The site on this Lactobacillus HTH merR-type domain-containing protein posed a problem of mixed chemistry. Its largely helical surface set acidic side chains beside an arginine and several nonpolar residues, so an antibody Fv had to accommodate both signs of charge while covering the hydrophobic groups among them.

Target sequence: MSKIDRFEVADRLGVTTRTLRRWNNQGRLVPFRDATNHPYYTTDQIENFLMKGHKIKHRIIWTSKHLNKTKLVTLLSKYSKEYLVLQSSNISLGEDIQLSRIITYALNYQLGELIICKDQLINQQAFEVLRTFLRRFNVKVTSID

Starting Fv sequences: VH: EVKLVESEGGLVQPGSSMKFSCTASGFTFRIYAMAWVRQVPGKGLEWVANIYLLGGKTDYLDSLKSRFIISRDNAKNILYLQMSSLKSEDTATYYCARTRYRKGMEYWGQGTTLTVSS VL: DIVMTQSQKFMSTSVGDRVSVTCKASQNIGDRLAWYQQKPGQSPKALIYSASNRASGVPDRFTGSGSGTDFTLTINNVQSEDLAYFCQQYNSKPYTFGGGTKLEIK

Modelled complex:
Amino acid sequence: MSKIDRFEVADRLGVTTRTLRRWNNQGRLVPFRDATNHPYYTTDQIENFLMKGHKIKHRIIWTSKHLNKTKLVTLLSKYSKEYLVLQSSNISLGEDIQLSRIITYALNYQLGELIICKDQLINQQAFEVLRTFLRRFNVKVTSID
Amino acid sequence: EVKLVESEGGLVQPGSSMKFSCTASGFTFRIYAMAWVRQVPGKGLEWVANIYLLGGKTDYLDSLKSRFIISRDNAKNILYLQMSSLKSEDTATYYCARTRYRKGMEYWGQGTTLTVSS
Amino acid sequence: DIVMTQSQKFMSTSVGDRVSVTCKASQNIGDRLAWYQQKPGQSPKALIYSASNRASGVPDRFTGSGSGTDFTLTINNVQSEDLAYFCQQYNSKPYTFGGGTKLEIK
Repeated sequence: MSKIDRFEVADRLGVTTRTLRRWNNQGRLVPFRDATNHPYYTTDQIENFLMKGHKIKHRIIWTSKHLNKTKLVTLLSKYSKEYLVLQSSNISLGEDIQLSRIITYALNYQLGELIICKDQLINQQAFEVLRTFLRRFNVKVTSID
Repeated sequence: EVKLVESEGGLVQPGSSMKFSCTASGFTFRIYAMAWVRQVPGKGLEWVANIYLLGGKTDYLDSLKSRFIISRDNAKNILYLQMSSLKSEDTATYYCARTRYRKGMEYWGQGTTLTVSS
Repeated sequence: DIVMTQSQKFMSTSVGDRVSVTCKASQNIGDRLAWYQQKPGQSPKALIYSASNRASGVPDRFTGSGSGTDFTLTINNVQSEDLAYFCQQYNSKPYTFGGGTKLEIK
């Protein structure tokens, strides 16, 4: 069991020290204190935290790369920078890497929300099939068109 | 003791896809951040991507993030790099690496070569 | 992006010599600099992290110095192999590398 300071824990997890402080205040990940009252974490503690399923749930905005620029700018202004923006070309859905990424996140229970603009991306029938699939993985699906 | 072994490389045509894996041993894989770095002939070393302990946390070189996906399987101790829409400029030797706060790339794999040529 | 410059692409030297490899960052990176060694046909190997700390198993003939923008890897008692040395900053993404310095043993 090795001791890890808050800066290394934040770096390994891919979060900020502000996030660690928030989790500490919430009781989700509480550091130990050494004799000089400096916080530290243990490798066992981090492993247990990860095993409890504290996975990041991605929030995705999925559009065609041919979406009107004004419409794209308007859409992006409504959502925080934490949304991952995926733009697909006019390629068959079966070969679309962005759709593959979306499905993979969903299969791993790492997708929380999909915002979709169907224009030049996916027809209504294919969208309904995808939405039915994603709902089985607890994904919030919102169509803006 | 720390050992990182990339899967076999290959020759592919532009527009193709390729997936590399990196098998890790000699350390507790699931508690370390991991990286891919590539060595481009004539241009040298280029950082590609990092993946952190929370499997959804990743960072990419901006020019690659639309085509490359880093992922990991902690149960199998495998790091992955999925590459799509490959271009001739993606020709390089790809290394997986273990990375840590303030220590850069601590350990490197043996490397695997991708050649993208028509 | 932070540009890492190794101004000497090649350096001629002899076995037993003392050689200094320089690396310059385009902006202040503090001590967030690593040095790597690469032998022909092999992957890079970590030598120095945080500008001056030797990685595990690295002989004390390798010494890193500098901070901010100007960094030096000093190699005492140069060995008989052709070797390349690269610097890397990890202060800011993207984490960029120097172009490398190859020692040519005469």

All structures and binding outcomes were computed, and no affinity measurement stands behind them. Binder residues are marked HC (heavy chain) or LC (light chain) and numbered sequentially along each chain; unmarked residues belong to the target. Each trial was built on, and compared with, the baseline, meaning the best design up to that point.

Trial 1 made HC R30D in CDR-H1, where the arginine formed a salt bridge with target E47. Put simply, the mutation was predicted to make the binder stick less tightly. No reliable binding arrangement emerged, plausibly because an attraction to E47 had become a repulsion between two acids.

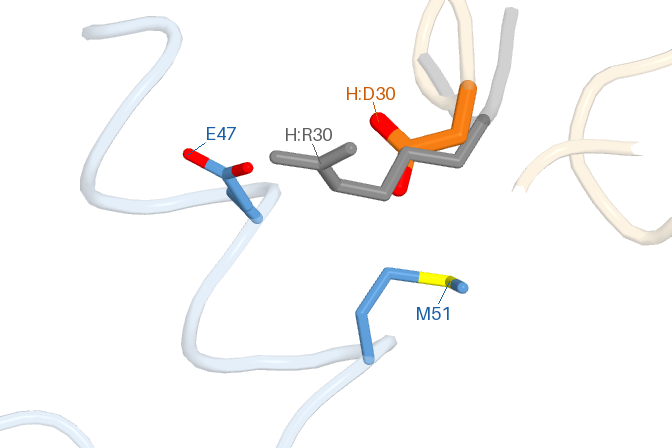
HC R30D near target E47 and M51, with the old side chain in gray, the new one in orange and target residues in blue. In every panel, a dashed line is a polar contact in that particular model; the text goes by what most predictions agree on, which may be fewer bonds.

Trial 2 combined HC R30K/Y52F/L53F/R100Y. In CDR-H2, HC Y52 rested against target R12, L13 and G14, while HC L53 contacted R12, L13 and L50 and shared a backbone hydrogen bond with R12. HC R30 paired with E47 and HC R100, in CDR-H3, with E8. The variant was predicted to bind less strongly. Its placement was uncertain, and no single mutation could be blamed.

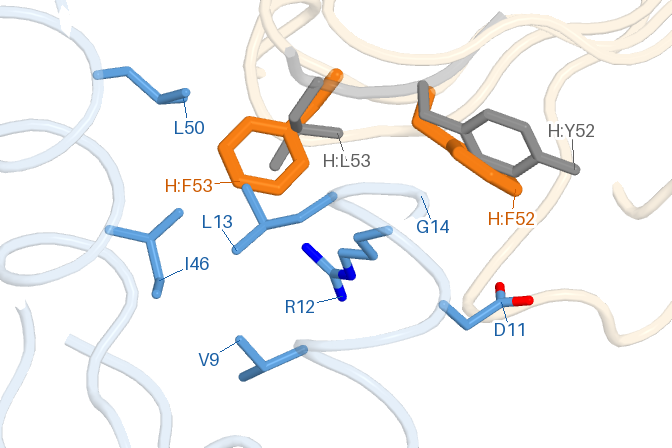
HC Y52F/L53F, overlaid on the baseline pose, near target R12, L13, G14 and L50.

Trial 3 tested HC Y32I, replacing a CDR-H1 ring that lay against target R12. The change left the computed affinity about the same, and the baseline was kept. The isoleucine only grazed R12, and HC L54 lost contact with L50, suggesting that neither interaction contributed much.

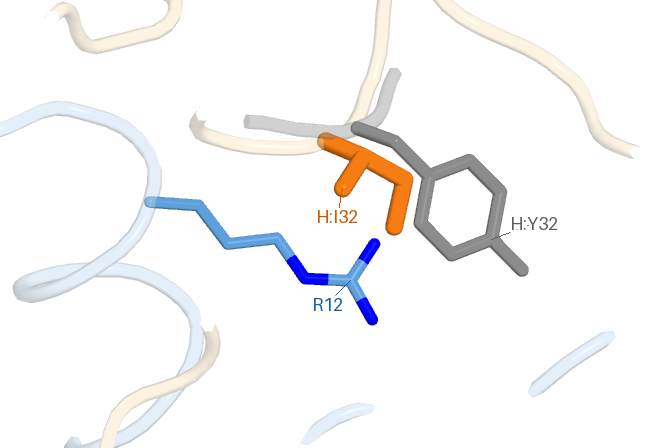
HC Y32I beside target R12.

Trial 4 made HC Y32I/L54Y/G56R/Y101H. Besides the HC Y32 contact with R12, these positions supplied packing from HC L54 to L13, L50 and I56, and a backbone hydrogen bond from HC G56 to H58. HC Y101 covered F7, E8 and D11 and made a backbone hydrogen bond to D11. The set was predicted to loosen binding, and the complex was poorly defined. Since HC Y32I alone had been tolerated, the cost probably involved the other mutations.

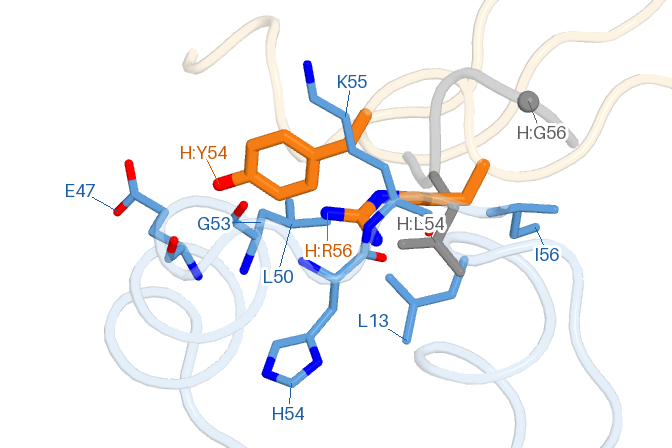
HC L54Y/G56R, overlaid on the baseline pose, near target L13, L50 and I56.

Trial 5 introduced HC Y52V alone, at the tyrosine spanning target R12, L13 and G14. This variant was expected to bind less strongly and could not be placed with confidence. A short, branched valine presumably could not cover the stretch reached by the flat ring.

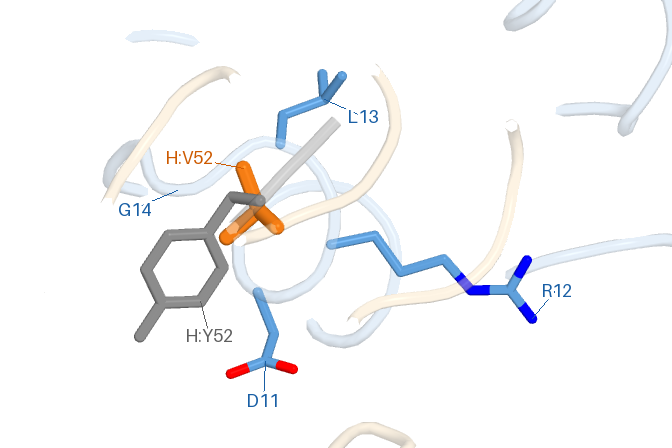
HC Y52V, overlaid on the baseline pose, beside target D11 to G14.

Trial 6 paired HC R30T/R100Y, replacing the arginines that formed salt bridges with target E47 and E8; HC R100 also lay near the like-charged R12. The change decreased the predicted affinity and left no dependable model of the complex. Loss of the E47 pairing would fit trial 1, although the tyrosine could also have contributed.

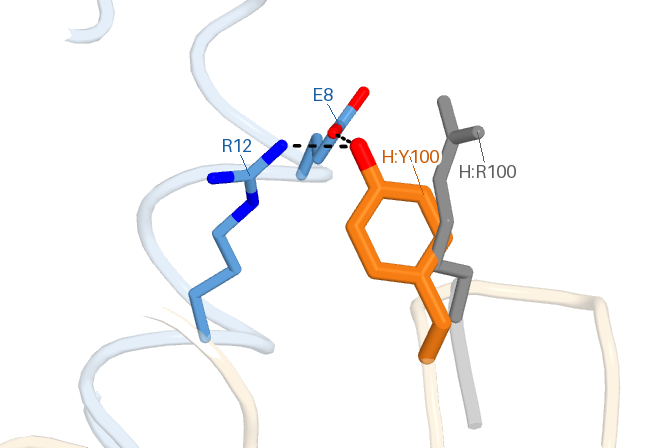
HC R100Y near target E8 and R12.

Trial 7 made HC R102Y, at a CDR-H3 arginine with no stable target contact. Put simply, the binder was predicted to stick far more tightly, and this design became the baseline. The tyrosine lay against target D5 and hydrogen-bonded to it, and HC Y101 gained a backbone hydrogen bond to E8, although HC L54 lost L50. A rigid ring with a hydroxyl apparently suited this acidic loop residue better than a flexible cation did.

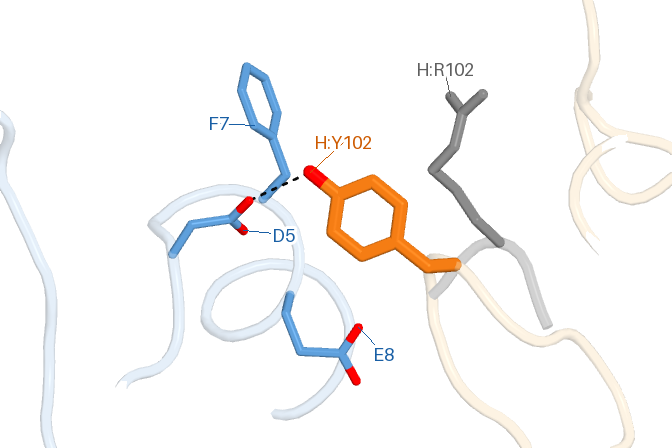
HC R102Y beside target D5, F7 and E8.

Trial 8 tested HC L53M, at the leucine that contacted target R12, L13 and L50 and bonded to the R12 backbone. The variant was predicted to bind much less strongly, and no credible docking was obtained. Because methionine is also hydrophobic, the result suggested that the branched shape of leucine mattered here.

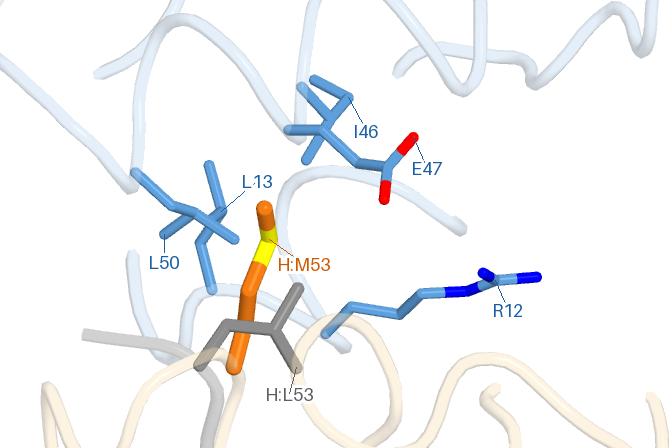
HC L53M, overlaid on the baseline pose, among target R12, L13, I46 and L50.

Trial 9 combined HC T28G/Y32F/Y52H/L54Y. HC T28 brushed target E47, HC Y32 met R12, HC Y52 spanned R12 to G14, and HC L54 contacted L13. Together the changes sharply decreased the computed affinity, leaving the binding mode unresolved. Loss of the tyrosine at HC 52 was a possible cause, given trial 5, but was not isolated.

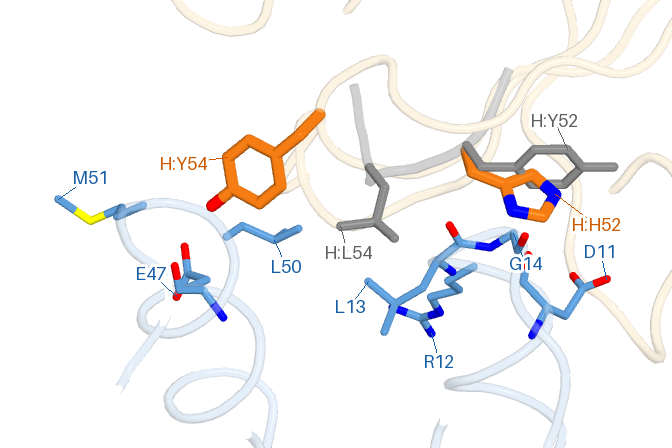
HC Y52H/L54Y, overlaid on the baseline pose, near target R12, L13, G14 and L50.

Trial 10 made HC G55E/R100T. The CDR-H2 glycine had no persistent contact, while the arginine lay against target E8 in a salt bridge, close to R12. The pair was predicted to make the binder stick more tightly and was carried forward. HC E55 made no steady contact, HC T100 only skimmed E8, D11 and R12, and HC Y102 gained a backbone hydrogen bond to E8. Relief of repulsion from R12 may have outweighed the lost salt bridge, though the two mutations were not tested separately.

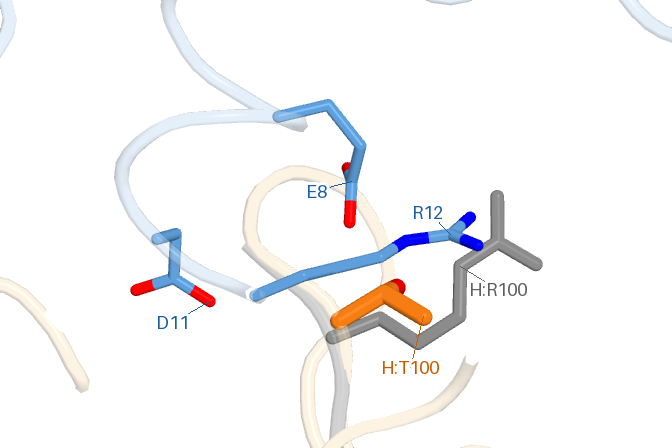
HC R100T near target E8, D11 and R12.

Trial 11 introduced HC L53F/T100Q, at the leucine set against target R12, L13 and L50 and the threonine lightly touching E8, D11 and R12. The variant was computed to bind far less strongly, with no trustworthy placement. Crowding by phenylalanine would agree with the shape sensitivity inferred in trial 8, but the glutamine could not be excluded.

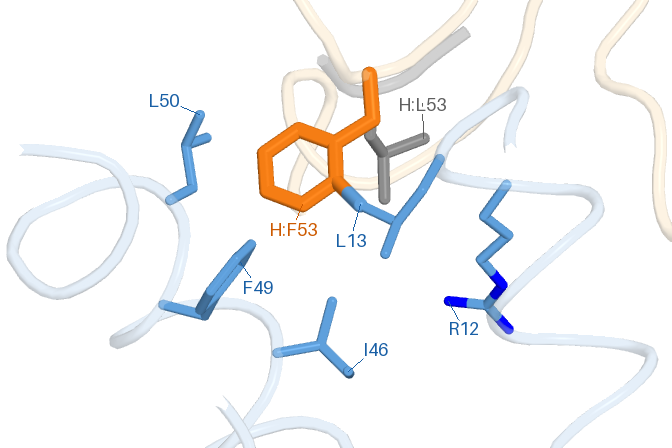
HC L53F among target R12, L13, I46, F49 and L50.

Trial 12 made LC G30D, at a CDR-L1 glycine with no lasting target contact. The change did not appreciably alter the predicted affinity, and the baseline stood. The aspartate also stayed out of the interface. HC L54 gained a backbone hydrogen bond with L13 and HC K57 a contact with G14, without evident benefit.

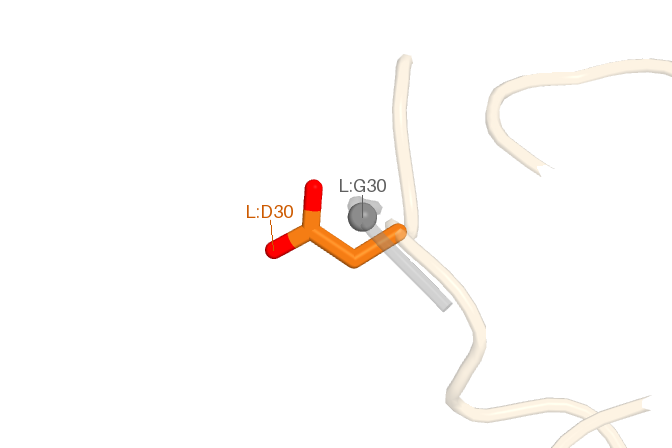
LC G30D, with no target residue close enough to be drawn.

Trial 13 combined HC Y52R/L53N/T100Q/Y101A. HC Y52 and HC L53 covered the target around R12 and L13, HC T100 lay at its fringe, and HC Y101 contacted F7, E8 and D11, with backbone hydrogen bonds to both acids. Put simply, predicted binding became much looser. The complex was ill defined, probably because several packing groups were removed together and a positive charge was placed near R12.

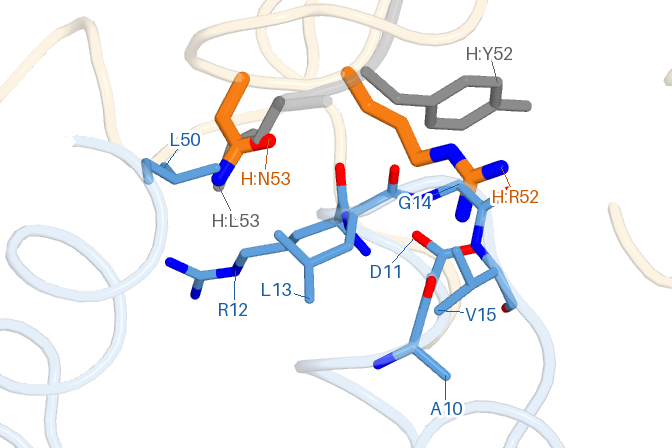
HC Y52R/L53N, overlaid on the baseline pose, near target R12, L13, G14 and L50.

Trial 14 joined HC T28K/I31L with LC G30D/N91Y. In CDR-H1, HC T28 grazed target E47, and HC I31 contacted T43 and E47 and made a backbone hydrogen bond to R12. Neither LC residue engaged the target steadily. The variant was predicted to bind more strongly and became the baseline. HC K28 formed a second salt bridge to E47, HC L31 kept the R12 and E47 interactions but lost T43, and HC R30 gained contact with M51. The LC positions remained unengaged. The added charge pairing was a plausible explanation, though no variant isolated it.

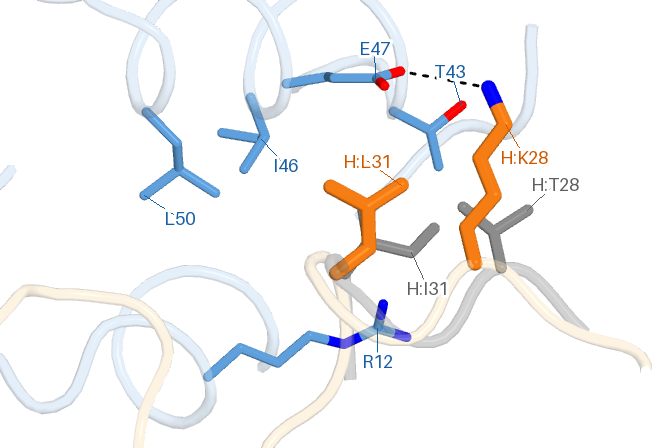
HC T28K/I31L near target R12, T43 and E47.

Trial 15 tested HC Y52H/K57W, replacing the tyrosine over target R12 to G14 and a CDR-H2 lysine in slight contact with L13, G14 and V15. The change greatly decreased the modelled affinity and gave no convincing complex. The smaller, more polar histidine may have covered the site poorly, or the tryptophan may have been too bulky.

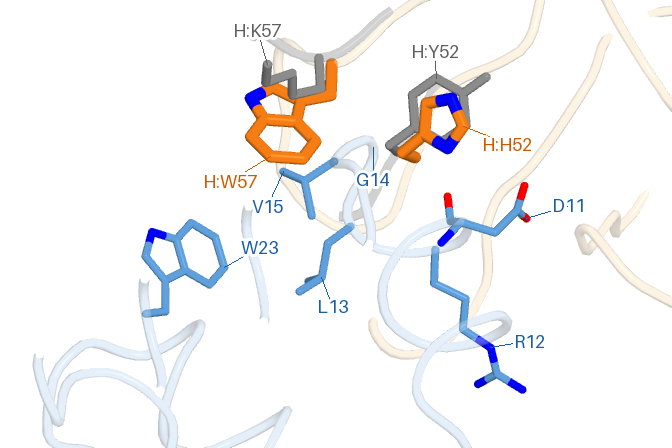
HC Y52H/K57W, overlaid on the baseline pose, near target L13, G14, V15 and W23.

Trial 16 made HC L31E/Y52N/L53D/K57F. HC L31 lay against target E47 and bonded to R12, HC Y52 and HC L53 covered the surface around R12 and L13, and HC K57 brushed L13 to V15. The binder was predicted to stick far less tightly, and its position was uncertain. An acid beside E47 and polar groups against L13 and L50 were all plausible liabilities.

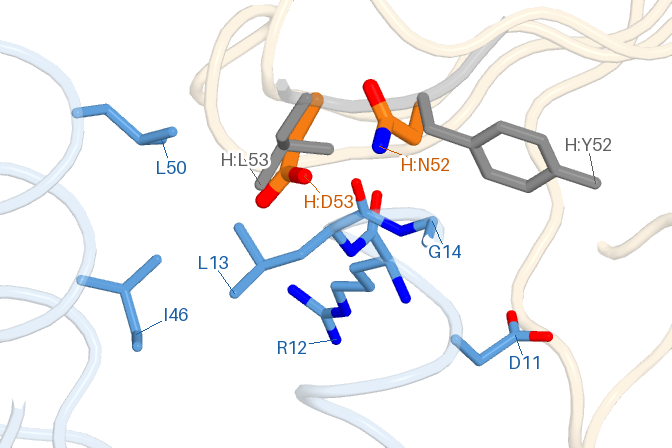
HC Y52N/L53D, overlaid on the baseline pose, near target R12, L13, G14 and L50.

Trial 17 paired HC A33E, in CDR-H1, with LC Y95R, in CDR-L3. The original residues just reached target R12 and D11, respectively. The variant was expected to bind much less strongly, and no reliable arrangement was found. The earlier contacts did not explain this, since each new charge was opposite to that of its target neighbor; the long side chains may have lacked room.

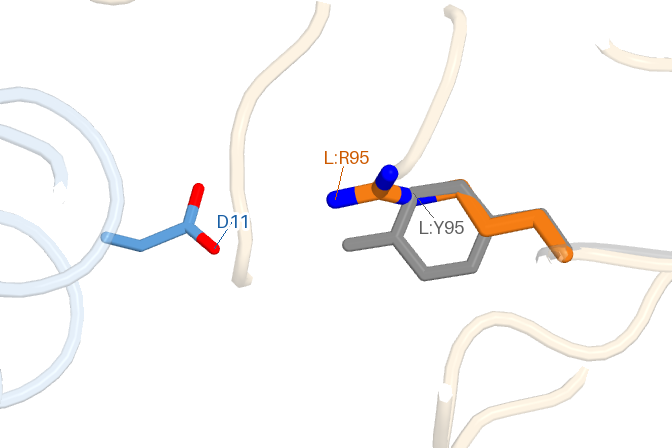
LC Y95R, overlaid on the baseline pose, near target D11.

The best design was that of trial 14, carrying HC T28K/I31L/G55E/R100T/R102Y and LC G30D/N91Y. Its interface was modelled with confidence, and its predicted binding was far stronger than that of the starting Fv.

Final Fv sequences: VH: EVKLVESEGGLVQPGSSMKFSCTASGFKFRLYAMAWVRQVPGKGLEWVANIYLLEGKTDYLDSLKSRFIISRDNAKNILYLQMSSLKSEDTATYYCARTTYYKGMEYWGQGTTLTVSS VL: DIVMTQSQKFMSTSVGDRVSVTCKASQNIDDRLAWYQQKPGQSPKALIYSASNRASGVPDRFTGSGSGTDFTLTINNVQSEDLAYFCQQYYSKPYTFGGGTKLEIK

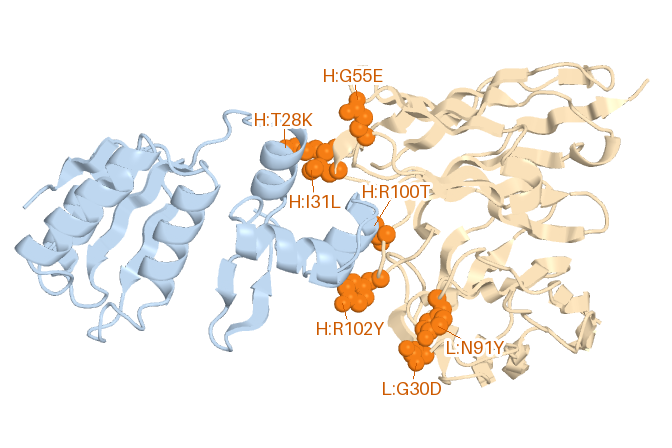
The final complex, with the target in pale blue, the binder in pale orange and side chains that differ from the start as orange spheres.

The predictions favored an interface carried by the three HC loops. At its center, the target surface formed by R12, L13, G14 and L50 preferred tyrosine at HC 52 and leucine at HC 53. Every variant that replaced either fared worse, including the single mutations HC Y52V and HC L53M. Target E47 favored positive partners, arginine at HC 30 and probably lysine at HC 28, alongside an aliphatic residue at HC 31. The patch of D5, F7, E8 and D11 favored tyrosines at HC 101 and HC 102, offering both packing and hydrogen bonds, with the clearest evidence at HC 102. A small, neutral threonine at HC 100 accompanied a further predicted gain, while HC 32 and LC 30 tolerated the single changes tried.

The predictions argued against acids facing E47, against reshaping HC 52 or HC 53, and against assuming that a nearby opposite charge would help, as the combined HC A33E and LC Y95R change illustrated.